The surface this antibody covers is a patch of strands and loops, with exposed phenylalanines and a proline on one side and a run of lysines and glutamates on the other. It belongs to a rhamnogalacturonan lyase domain-containing protein from a Planctomycetota bacterium. None of the binders here has been made or tested, so every structure and every effect on binding is a prediction.

The target sequence: MKRVALWAVAVSGLGLAFFTGSEAAGGGGTGTVKGVLKSPYVRLAEGVAFIERVDGLKFEPPPKNPVMDQKNKIFTPHLLPVLAGTTVDFPNTDDVRHSVFSRPGSKSPFNLGQYDAGVVKQVKFEEVGVTHLGCNIHSEMSGYIVVCQNPYFAVTDRKGEFTIPDVPAGSFKLTFFHEKIQAVALDVTVEAGKETSVEFANLKRK

The starting antibody Fv, with each chain numbered sequentially: VH: EVQLVESGGNLVQPGGSLRLSCEVSGFTVSDKDMSWVRQAPGQGLEWLSIINLNGETNYAESVKDRFTISRPDSKNTLYLQMNSLRAEDTGTYFCARSRISNTQGLDVWGQGTTVTVSS VL: DIQMTQSPSSLSASVGDRVTITCQASQDVGWFVNWYQQKPGKAPKLLIYGTTLLNTGVSSKFSGSGSGTHFTLTISSLQPEDIATYYCQQFNSDSSSFGGGTKVEIK

A model of the two together, with the target as the first chain:
């Protein structure tokens, strides 16, 4: 939907009189949250930083389903964050049979059973929480689906760094999940048009 | 309000056919895994069939090749086509919706429709 | 097909008693076991899914445990409204089976 953003130019003495169009979708503008996740010894790739909760907005799943693939006997990606209500595709692009099931302790129990190379199965993830994936045929296969209440999340890169764009201005709880690290959260304040930098340092192993 | 309403149960002779309908309201039938379950008089529950999000189907061995589950796009309705009916197919037939995925149990049930197979 | 063997087939207990129902699977079903309550003339009601997880609106007097092939439903304090038949169900992947049921009555 195309919208005209604002009409601030007409009244300089008032400062705030009139906005039309697209500010209705979130109000107050957006900022960026950046940071790094590290233990005492290493920076942590394949973790996810996410805003725990954003109230007052409705979120729609992406038009293209995220993919959790099975290739070379590994789940790819190892960790996949998604918005609640998202359908995830589970193709088997390996040359052997695989299965996908949620391991005990997961938020959402499911088992897709075994299926051949080239087959695609689907799961819709409606509840916030972590799901730990396994394969009945290859017991060392492990992966994670992290279901978030909102789309403001990012996976850490090889340097343990993340960037969450377009976060509504406001105060939030920024949470980190990594399979090997104890849960941790920080309070963060996001200002429109600005970057907020954070560091999850000295993270403790589970 | 989420509702499932079965219909089409009737008295039928052995070898006959019957189609059951399950009208769905409060959600789109293709957004959930859907199952049929039956219960013979005074007996326990017997799972019969599922159709999943992908449109893939599966059946209990007792009804495989005789029963067909379907949910055609335009009607928000689940069907069970039952052929070659036998006396042991007598019972109450329920349609049911999976909670979120098929493995999370059946959280919404209809009231059932009664099928009697008798000569 | 995976068989679910439920025991006992019936039981009688006093109001306030702790009641335990068991279910054995013919093969490993992981943690994909659900429990239902069915009152006469009514459709079943989902109590527990994923062995231990309470369905929305279900009393915490119901609890589940187990894994693999052995599963248990517990009613912590039996009341007259709990008179019903209880079923376990494995729903491991795209096929399912129910246990034979346990009829629970008050002495």
């Amino acid at each position: 939907m195309k919208r005209v953003a604002l009409w601030a130019v007409a009244v300089s003495g008032l400062g705030l009189a009139f906005f039309t169009g697209s500010e209705a979708a979130g109000g107050g503008g957006t900022g960026t949250v950046k940071g790094v996740l590290k233990s005492p010894y290493v920076r942590l790739a394949e973790g996810v930083a996410f805003i725990e909760r954003v109230d007052g907005l409705k979120f729609e799943p992406p038009p293209k389903n995220p993919v959790m693939d099975q290739k070379n006997k590994i789940f790819t990606p190892h960790l996949l964050p998604v918005l609640a209500g998202t359908t995830v595709d589970f193709p088997n692009t390996d040359d052997v049979r695989h299965s996908v099931f949620s391991r005990p302790g997961s938020k959402s129990p499911f088992n897709l059973g075994q299926y051949d190379a080239g087959v695609v199965k689907q799961v819709k993830f409606e509840e916030v929480g972590v799901t730990h994936l396994g394969c009945n045929i290859h017991s060392e296969m492990s992966g994670y689906i992290v279901v978030c209440q909102n789309p403001y999340f990012a996976v850490t890169d090889r340097k343990g760094e993340f960037t969450i764009p377009d976060v509504p201005a406001g105060s939030f709880k920024l949470t980190f999940f990594h399979e090997k690290i104890q849960a941790v959260a920080l309070d963060v304040t996001v200002e429109a048009g600005k970057e907020t930098s954070v560091e999850f340092a000295n993270l403790k192993r589970k | 309000e989420v509702q499932l309403v079965e219909s089409g149960g009737n008295l039928v002779q052995p070898g006959g056919s019957l189609r059951l309908s399950c009208e769905v309201s409060g959600f789109t039938v293709s957004d959930k895994d859907m199952s049929w379950v039956r219960q013979a008089p005074g007996q326990g529950l017997e799972w019969l069939s599922i159709i999943n999000l992908n449109g893939e189907t599966n059946y209990a061995e007792s009804v495989k090749d005789r029963f067909t589950i379907s949910r055609p796009d335009s009607k928000n309705t689940l069907y069970l086509q039952m052929n070659s009916l036998r006396a042991e197919d007598t019972g109450t037939y329920f349609c049911a919706r999976s909670r979120i995925s098929n493995t999370q149990g059946l959280d919404v049930w209809g009231q059932g429709t009664t099928v009697t197979v008798s000569s | 097909d995976i068989q679910m063997t439920q025991s006992p087939s019936s039981l009688s207990a006093s109001v306030g008693d702790r009641v335990t129902i068991t279910c054995q699977a013919s093969q490993d079903v992981g943690w994909f076991v659900n429990w239902y309550q069915q009152k006469p003339g009514k459709a079943p009601k989902l109590l527990i899914y994923g062995t231990t997880l309470l369905n929305t609106g279900v009393s915490s007097k119901f609890s589940g445990s187990g894994s693999g092939t052995h599963f248990t439903l517990t009613i912590s304090s039996l009341q007259p409204e709990d008179i019903a038949t209880y079923y376990c169900q494995q729903f491991n992947s795209d096929s399912s089976s129910f246990g034979g049921g346990t009829k629970v009555e008050i002495k």

At the start, the light chain covers the target's F101 to N111 stretch, while the heavy chain reaches into that loop and forms salt bridges with the target's K121, E126 and E127. Each round mutates the current lead and is compared with it.

Round 1 tries heavy-chain N54Y, in CDR-H2, where the asparagine rests against the target's Q122. The variant is predicted to bind far worse, and no reliable pose emerges. A tyrosine ring may be too bulky for a position so close to the target's strand.

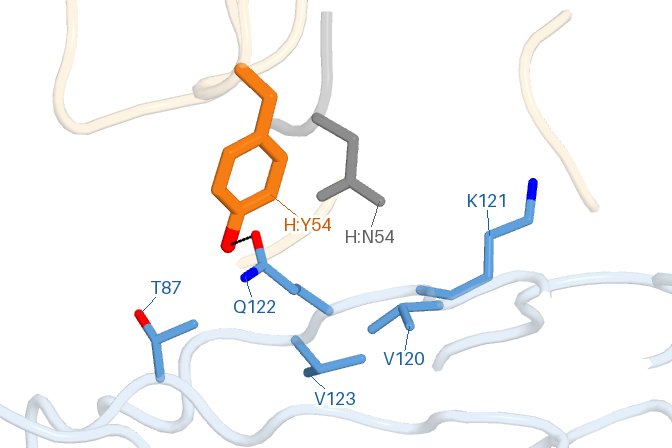
Heavy-chain N54Y beside target V120 to V123, with the old side chain in gray, the new one in orange and the target in blue. These views use one predicted model apiece and draw its polar contacts as dashes; the text follows the consensus of the predictions, so the two can differ.

Round 2 combines heavy-chain T103S with light-chain W31L/N92G. The threonine hydrogen-bonds to the backbone of target P109 and F110, and the asparagine to target N111. The tryptophan bonds to the target's S102 backbone and spreads across R103, P104, S106 and P109. Predicted binding is sharply reduced, with no dependable placement. All three replacements are smaller and probably give up useful contact, though the blame cannot be divided.

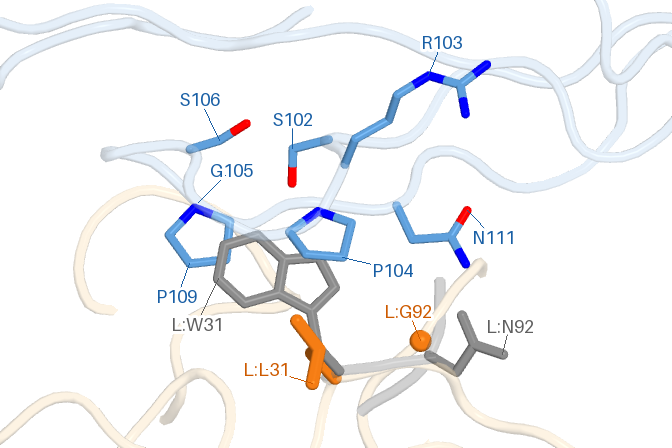
Light-chain W31L/N92G with target S102 to S106, P109 and N111.

In round 3, light-chain L53K replaces a CDR-L2 leucine that leans on target P109. This is a better predicted binder and becomes the current lead. The lysine keeps the proline contact and adds a hydrogen bond to the target's S106 backbone; elsewhere, the backbone of light-chain N92 gains one to target N111. Lysine seems to suit the spot because its hydrocarbon stem can stand in for leucine while its amino group reaches a backbone oxygen.

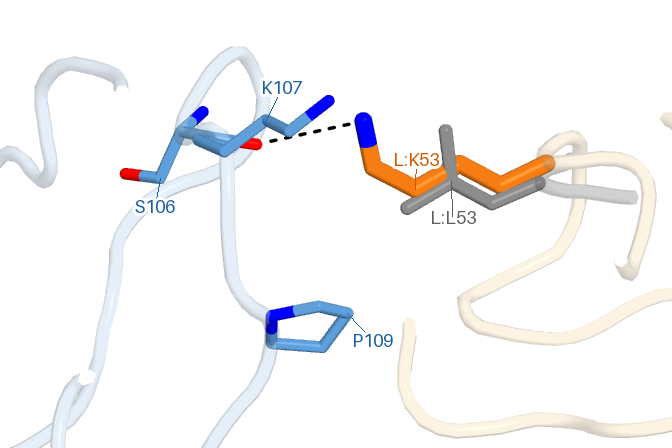
Light-chain L53K with target S106, K107 and P109.

Round 4 brings heavy-chain N58H/I100D and light-chain G30L. Only the isoleucine, in CDR-H3, has steady contacts, lying against target E126 and E127. The variant ranks far lower and has no convincing pose. The aspartate is the natural suspect, since it puts a negative charge beside two glutamates, but this round alone cannot show that.

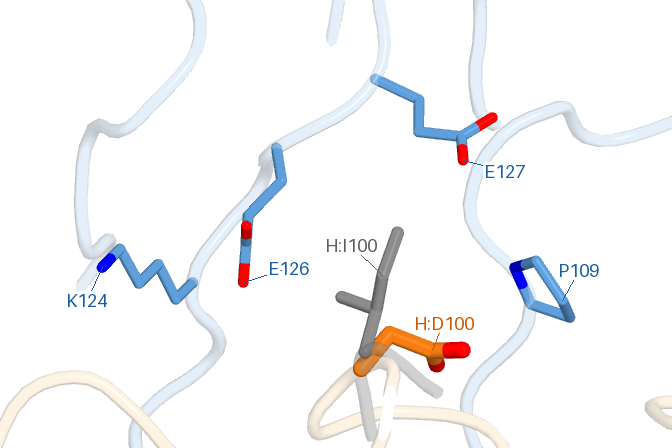
Heavy-chain I100D with target P109, K124, E126 and E127.

Round 5 makes light-chain F32P/Y49H/G50S. The phenylalanine sits against target F101, P109, F110 and N111, the framework tyrosine also meets P109, and the glycine just grazes it. The set is predicted to be strongly deleterious, leaving the complex uncertain. Aromatic rings pack well on proline, and replacing these two plausibly undoes the pocket around it.

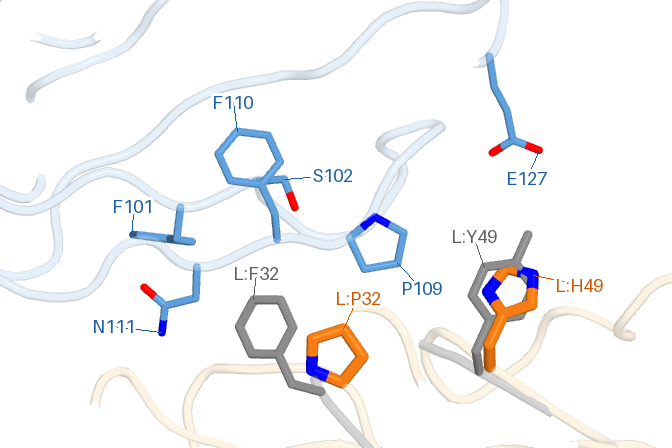
Light-chain F32P/Y49H around target F101, P109, F110 and N111.

Round 6 pairs heavy-chain D31E/T103V with light-chain F32N. The aspartate only brushes target K124, whereas the threonine and phenylalanine both engage target P109 to N111. The design is predicted to bind much worse and finds no trustworthy pose. Valine has threonine's shape without its hydroxyl, and asparagine cannot supply a ring's nonpolar face, so either loss could matter.

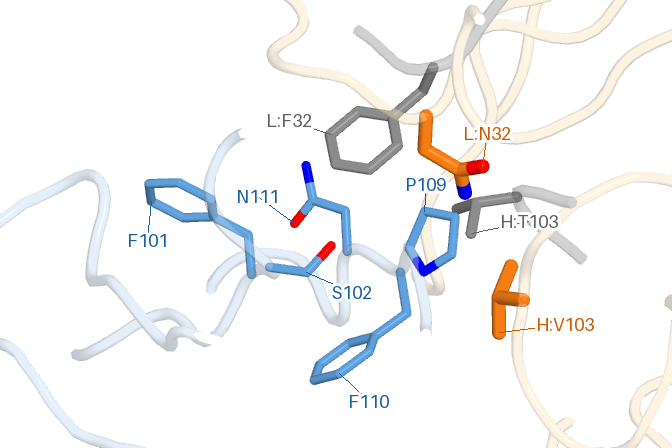
Light-chain F32N and heavy-chain T103V with target F101 and P109 to N111.

Round 7 tests heavy-chain I100D alone, replacing the isoleucine that lies against target E126 and E127. It ranks far lower, with no reliable pose. This mutation is therefore enough to account for round 4, probably through charge repulsion, lost packing or both.

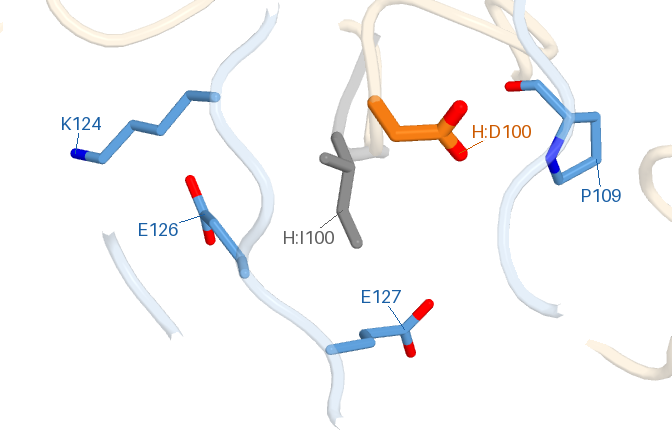
Heavy-chain I100D near target K124, E126 and E127.

In round 8, light-chain F32T/Y49R/K53D changes three residues that touch target P109, including the lysine bonded to the target's S106 backbone. The result is a much poorer predicted binder whose placement is unresolved. Two rings are gone, and aspartate cannot donate the lysine's hydrogen bond, so several causes are plausible.

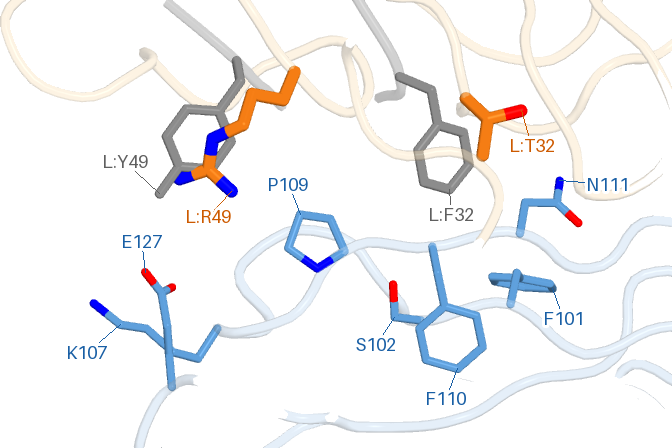
Light-chain F32T/Y49R with target F101, K107 and P109 to N111.

Round 9 introduces heavy-chain L53R/S101V and light-chain S93L. The heavy-chain leucine skims target K124, and the heavy-chain serine hydrogen-bonds to the target's P109 backbone. The light-chain serine lightly touches target N111 to G113. Predicted binding is essentially unchanged, so the current lead stays. The new leucine packs against N111, but the arginine only grazes target E126 and the valine loses the serine's bond. Also lost are the salt bridge from heavy-chain E56 to target K121 and the bond from heavy-chain T103 to the target's F110 backbone. Added packing may offset these losses, though the contacts do not fully explain the tie.

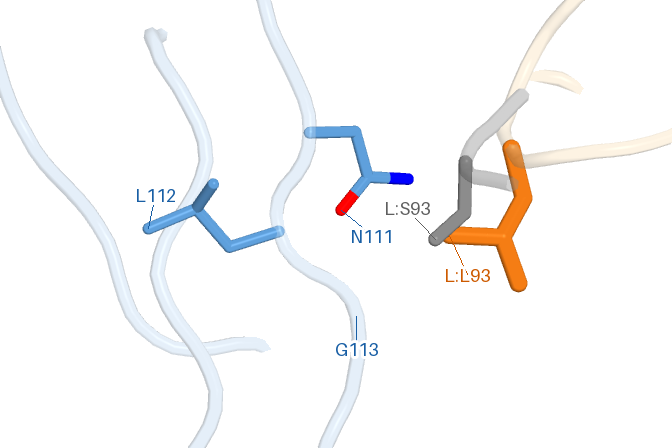
Light-chain S93L with target N111, L112 and G113.

Round 10 joins heavy-chain Q104L to light-chain F32N/S93G. The glutamine rests on target P109 and bonds to its backbone, the phenylalanine packs on the same loop, and the serine has only glancing contact. Predicted binding is greatly reduced, and no clear pose forms. Leucine's side chain cannot hydrogen-bond, but F32N also featured in round 6 and may be responsible instead.

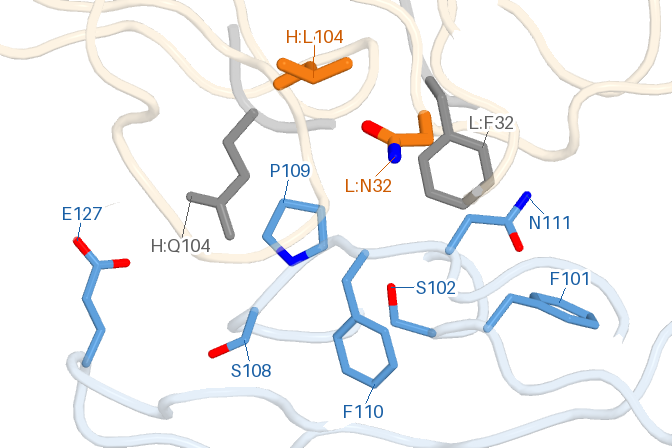
Light-chain F32N and heavy-chain Q104L with target F101 and S108 to N111.

Round 11 makes heavy-chain T103W and light-chain F32Q/K53Y. All three original residues contact target P109, and the threonine and lysine bond to the backbone of its loop. The combination is predicted to be highly deleterious, with no credible pose. Tryptophan may crowd the loop while glutamine leaves its nonpolar surface poorly covered.

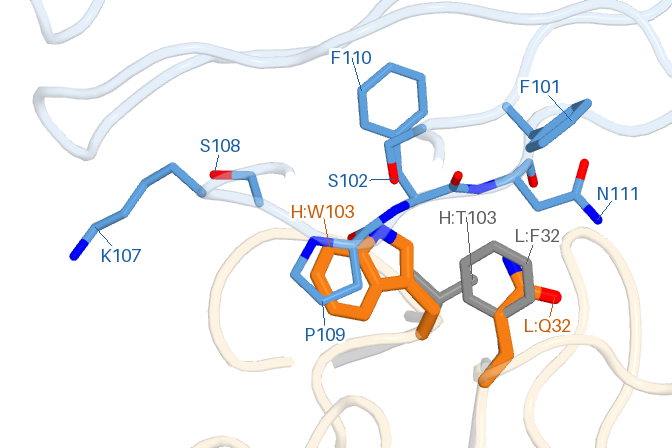
Heavy-chain T103W and light-chain F32Q with target F101 and K107 to N111.

Round 12 takes light-chain G30L by itself, at a CDR-L1 glycine with no steady target contact. The mutation is predicted to be neutral and is not kept. The leucine does reach target F101, a sensible nonpolar partner, but an extra contact evidently need not bring a gain.

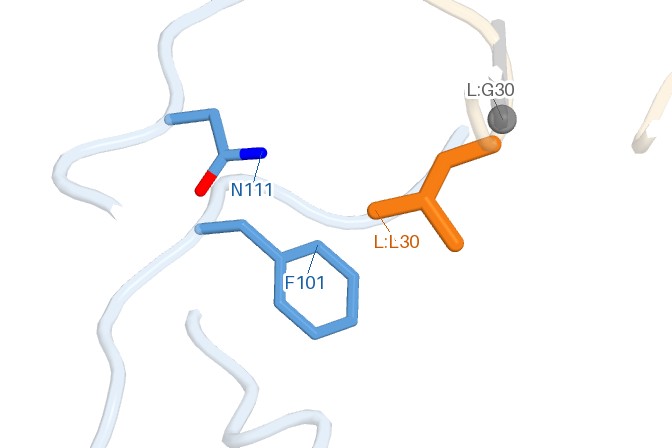
Light-chain G30L with target F101 and N111.

In round 13, heavy-chain E56Q accompanies light-chain W31Y/S93L. The glutamate pairs with target K121, the tryptophan covers the loop beginning at target S102, and the serine is marginal. This variant is predicted to bind far worse and lacks a reliable pose. Round 9 tolerated both S93L and the loss of that salt bridge, so suspicion falls on W31Y: tyrosine may not reproduce the indole's breadth and hydrogen bond.

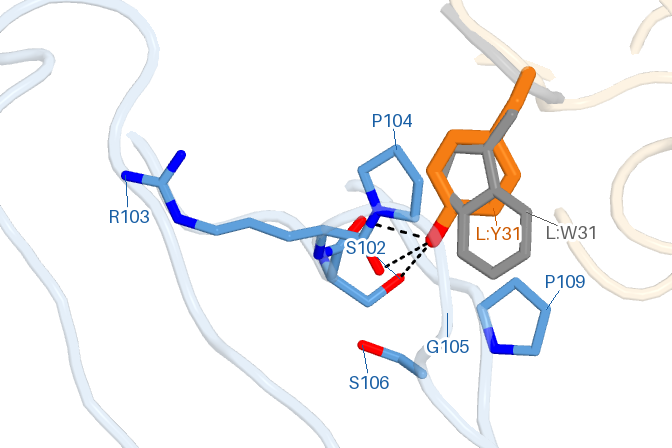
Light-chain W31Y with target S102 to S106 and P109.

Round 14 combines heavy-chain N58H/N102G with light-chain G30L, at three positions where the current lead makes no steady contact. Predicted binding is improved, and all three mutations carry forward. The glycine forms a backbone-to-backbone hydrogen bond with target N111, the leucine meets target F101, and the histidine barely reaches target K121.

The neighbors shift too. Heavy-chain I100 leaves the target's glutamates for S108, heavy-chain S101 trades the target's P109 backbone for that of K124, and heavy-chain N54 gains a bond to the target's V120 backbone. Glycine's small size and flexibility may let CDR-H3 settle differently. G30L was neutral alone, which points toward the heavy-chain pair, but neither of those mutations is isolated.

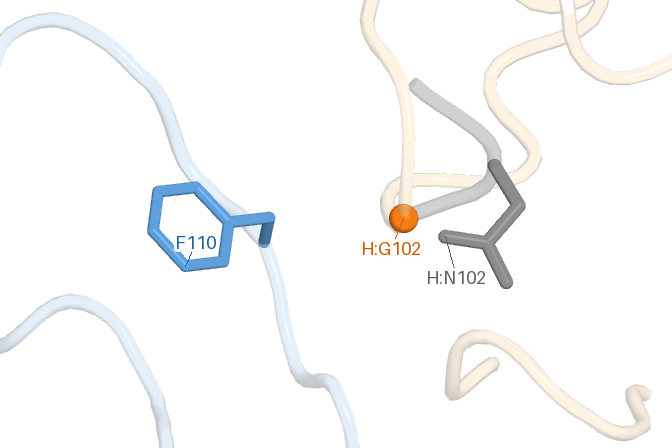
Heavy-chain N102G beside target F110.

Round 15 tries heavy-chain G102I, replacing the glycine whose backbone bonds to target N111. It ranks far lower, with no dependable pose. Since isoleucine fares badly and asparagine made no steady contact here, the close backbone approach probably leaves little room for a side chain.

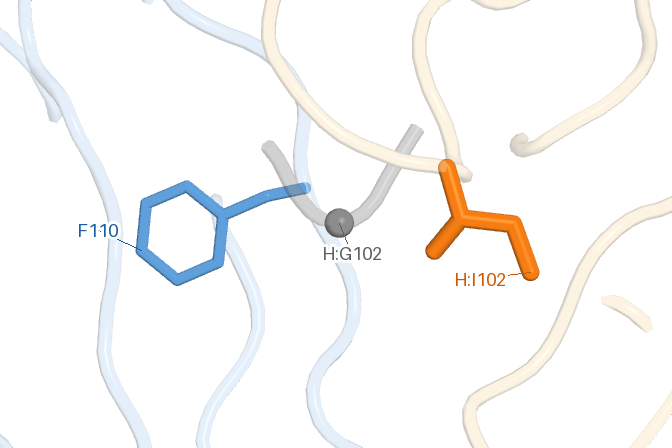
Heavy-chain G102I beside target F110.

Round 16 makes heavy-chain S101H and light-chain Y49F/G50D. The serine now lies against target V123 and bonds to the K124 backbone, while the tyrosine packs on target P109 and the glycine skims it. The variant is a far poorer predicted binder, and its pose is uncertain. Y49F keeps the ring, so crowding by histidine or aspartate seems likelier, though the missing hydroxyl could also count.

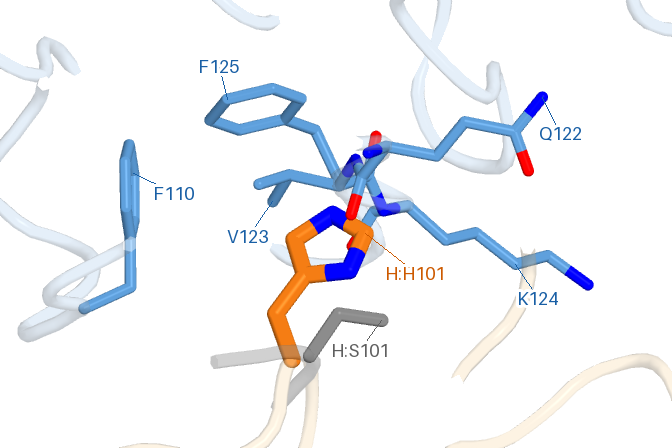
Heavy-chain S101H with target F110 and Q122 to F125.

Round 17 combines heavy-chain K32H with light-chain Y49A/K53I. The heavy-chain lysine forms a salt bridge with target E126; both light-chain residues touch target P109, and that lysine also bonds to the target's S106 backbone. Predicted binding is heavily reduced. Histidine and alanine make no steady contact, isoleucine keeps only the proline packing, and light-chain W31 loses touch with S106. The drop probably reflects several of these losses together.

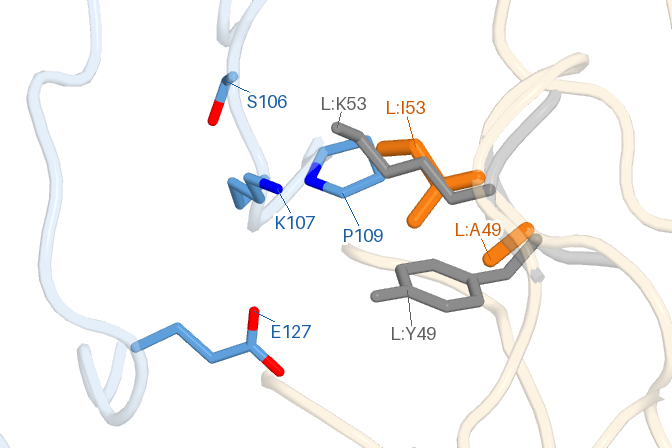
Light-chain Y49A/K53I with target S106, K107, P109 and E127.

The best design is the one from round 14, carrying heavy-chain N58H/N102G and light-chain G30L/L53K. It is predicted to bind far better than the starting antibody, with a confidently modelled interface.

Its sequence: VH: EVQLVESGGNLVQPGGSLRLSCEVSGFTVSDKDMSWVRQAPGQGLEWLSIINLNGETHYAESVKDRFTISRPDSKNTLYLQMNSLRAEDTGTYFCARSRISGTQGLDVWGQGTTVTVSS VL: DIQMTQSPSSLSASVGDRVTITCQASQDVLWFVNWYQQKPGKAPKLLIYGTTKLNTGVSSKFSGSGSGTHFTLTISSLQPEDIATYYCQQFNSDSSSFGGGTKVEIK

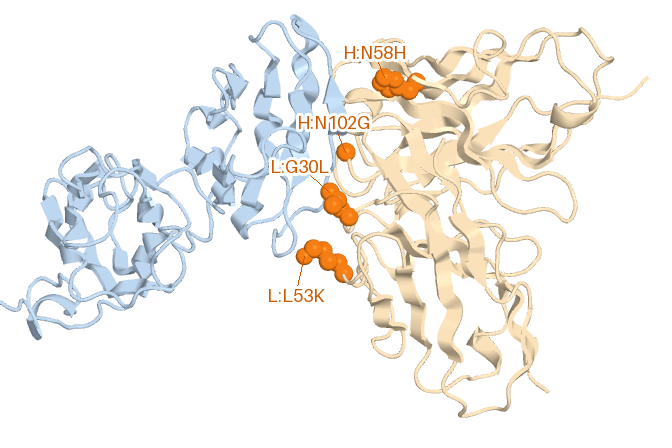
The final complex, with the target in pale blue, the binder in pale orange and side chains that differ from the start as orange spheres.

For this target, the predictions favor aromatic cover of the surface from F101 to N111, supplied by light-chain W31, F32 and Y49, with heavy-chain T103 alongside. Every variant altering one of these ranks far lower, although each also carries other mutations. Light-chain position 53 does best with lysine, which both packs on target P109 and bonds to the S106 backbone. Heavy-chain position 102 favors glycine, letting the two backbones meet at target N111, while a small serine at heavy-chain 101 fits against the target's V123 and K124.

Around that core, the best model matches charges: heavy-chain K32 and R99 meet target E126 and E127, heavy-chain D31 meets target K124, and heavy-chain E56 and light-chain D94 meet target K121. Leucine at light-chain 30 looks optional. The clearest things to avoid, each predicted to be strongly deleterious alone, are a bulky ring at heavy-chain 54, an aspartate at heavy-chain 100 and a large branched side chain at heavy-chain 102.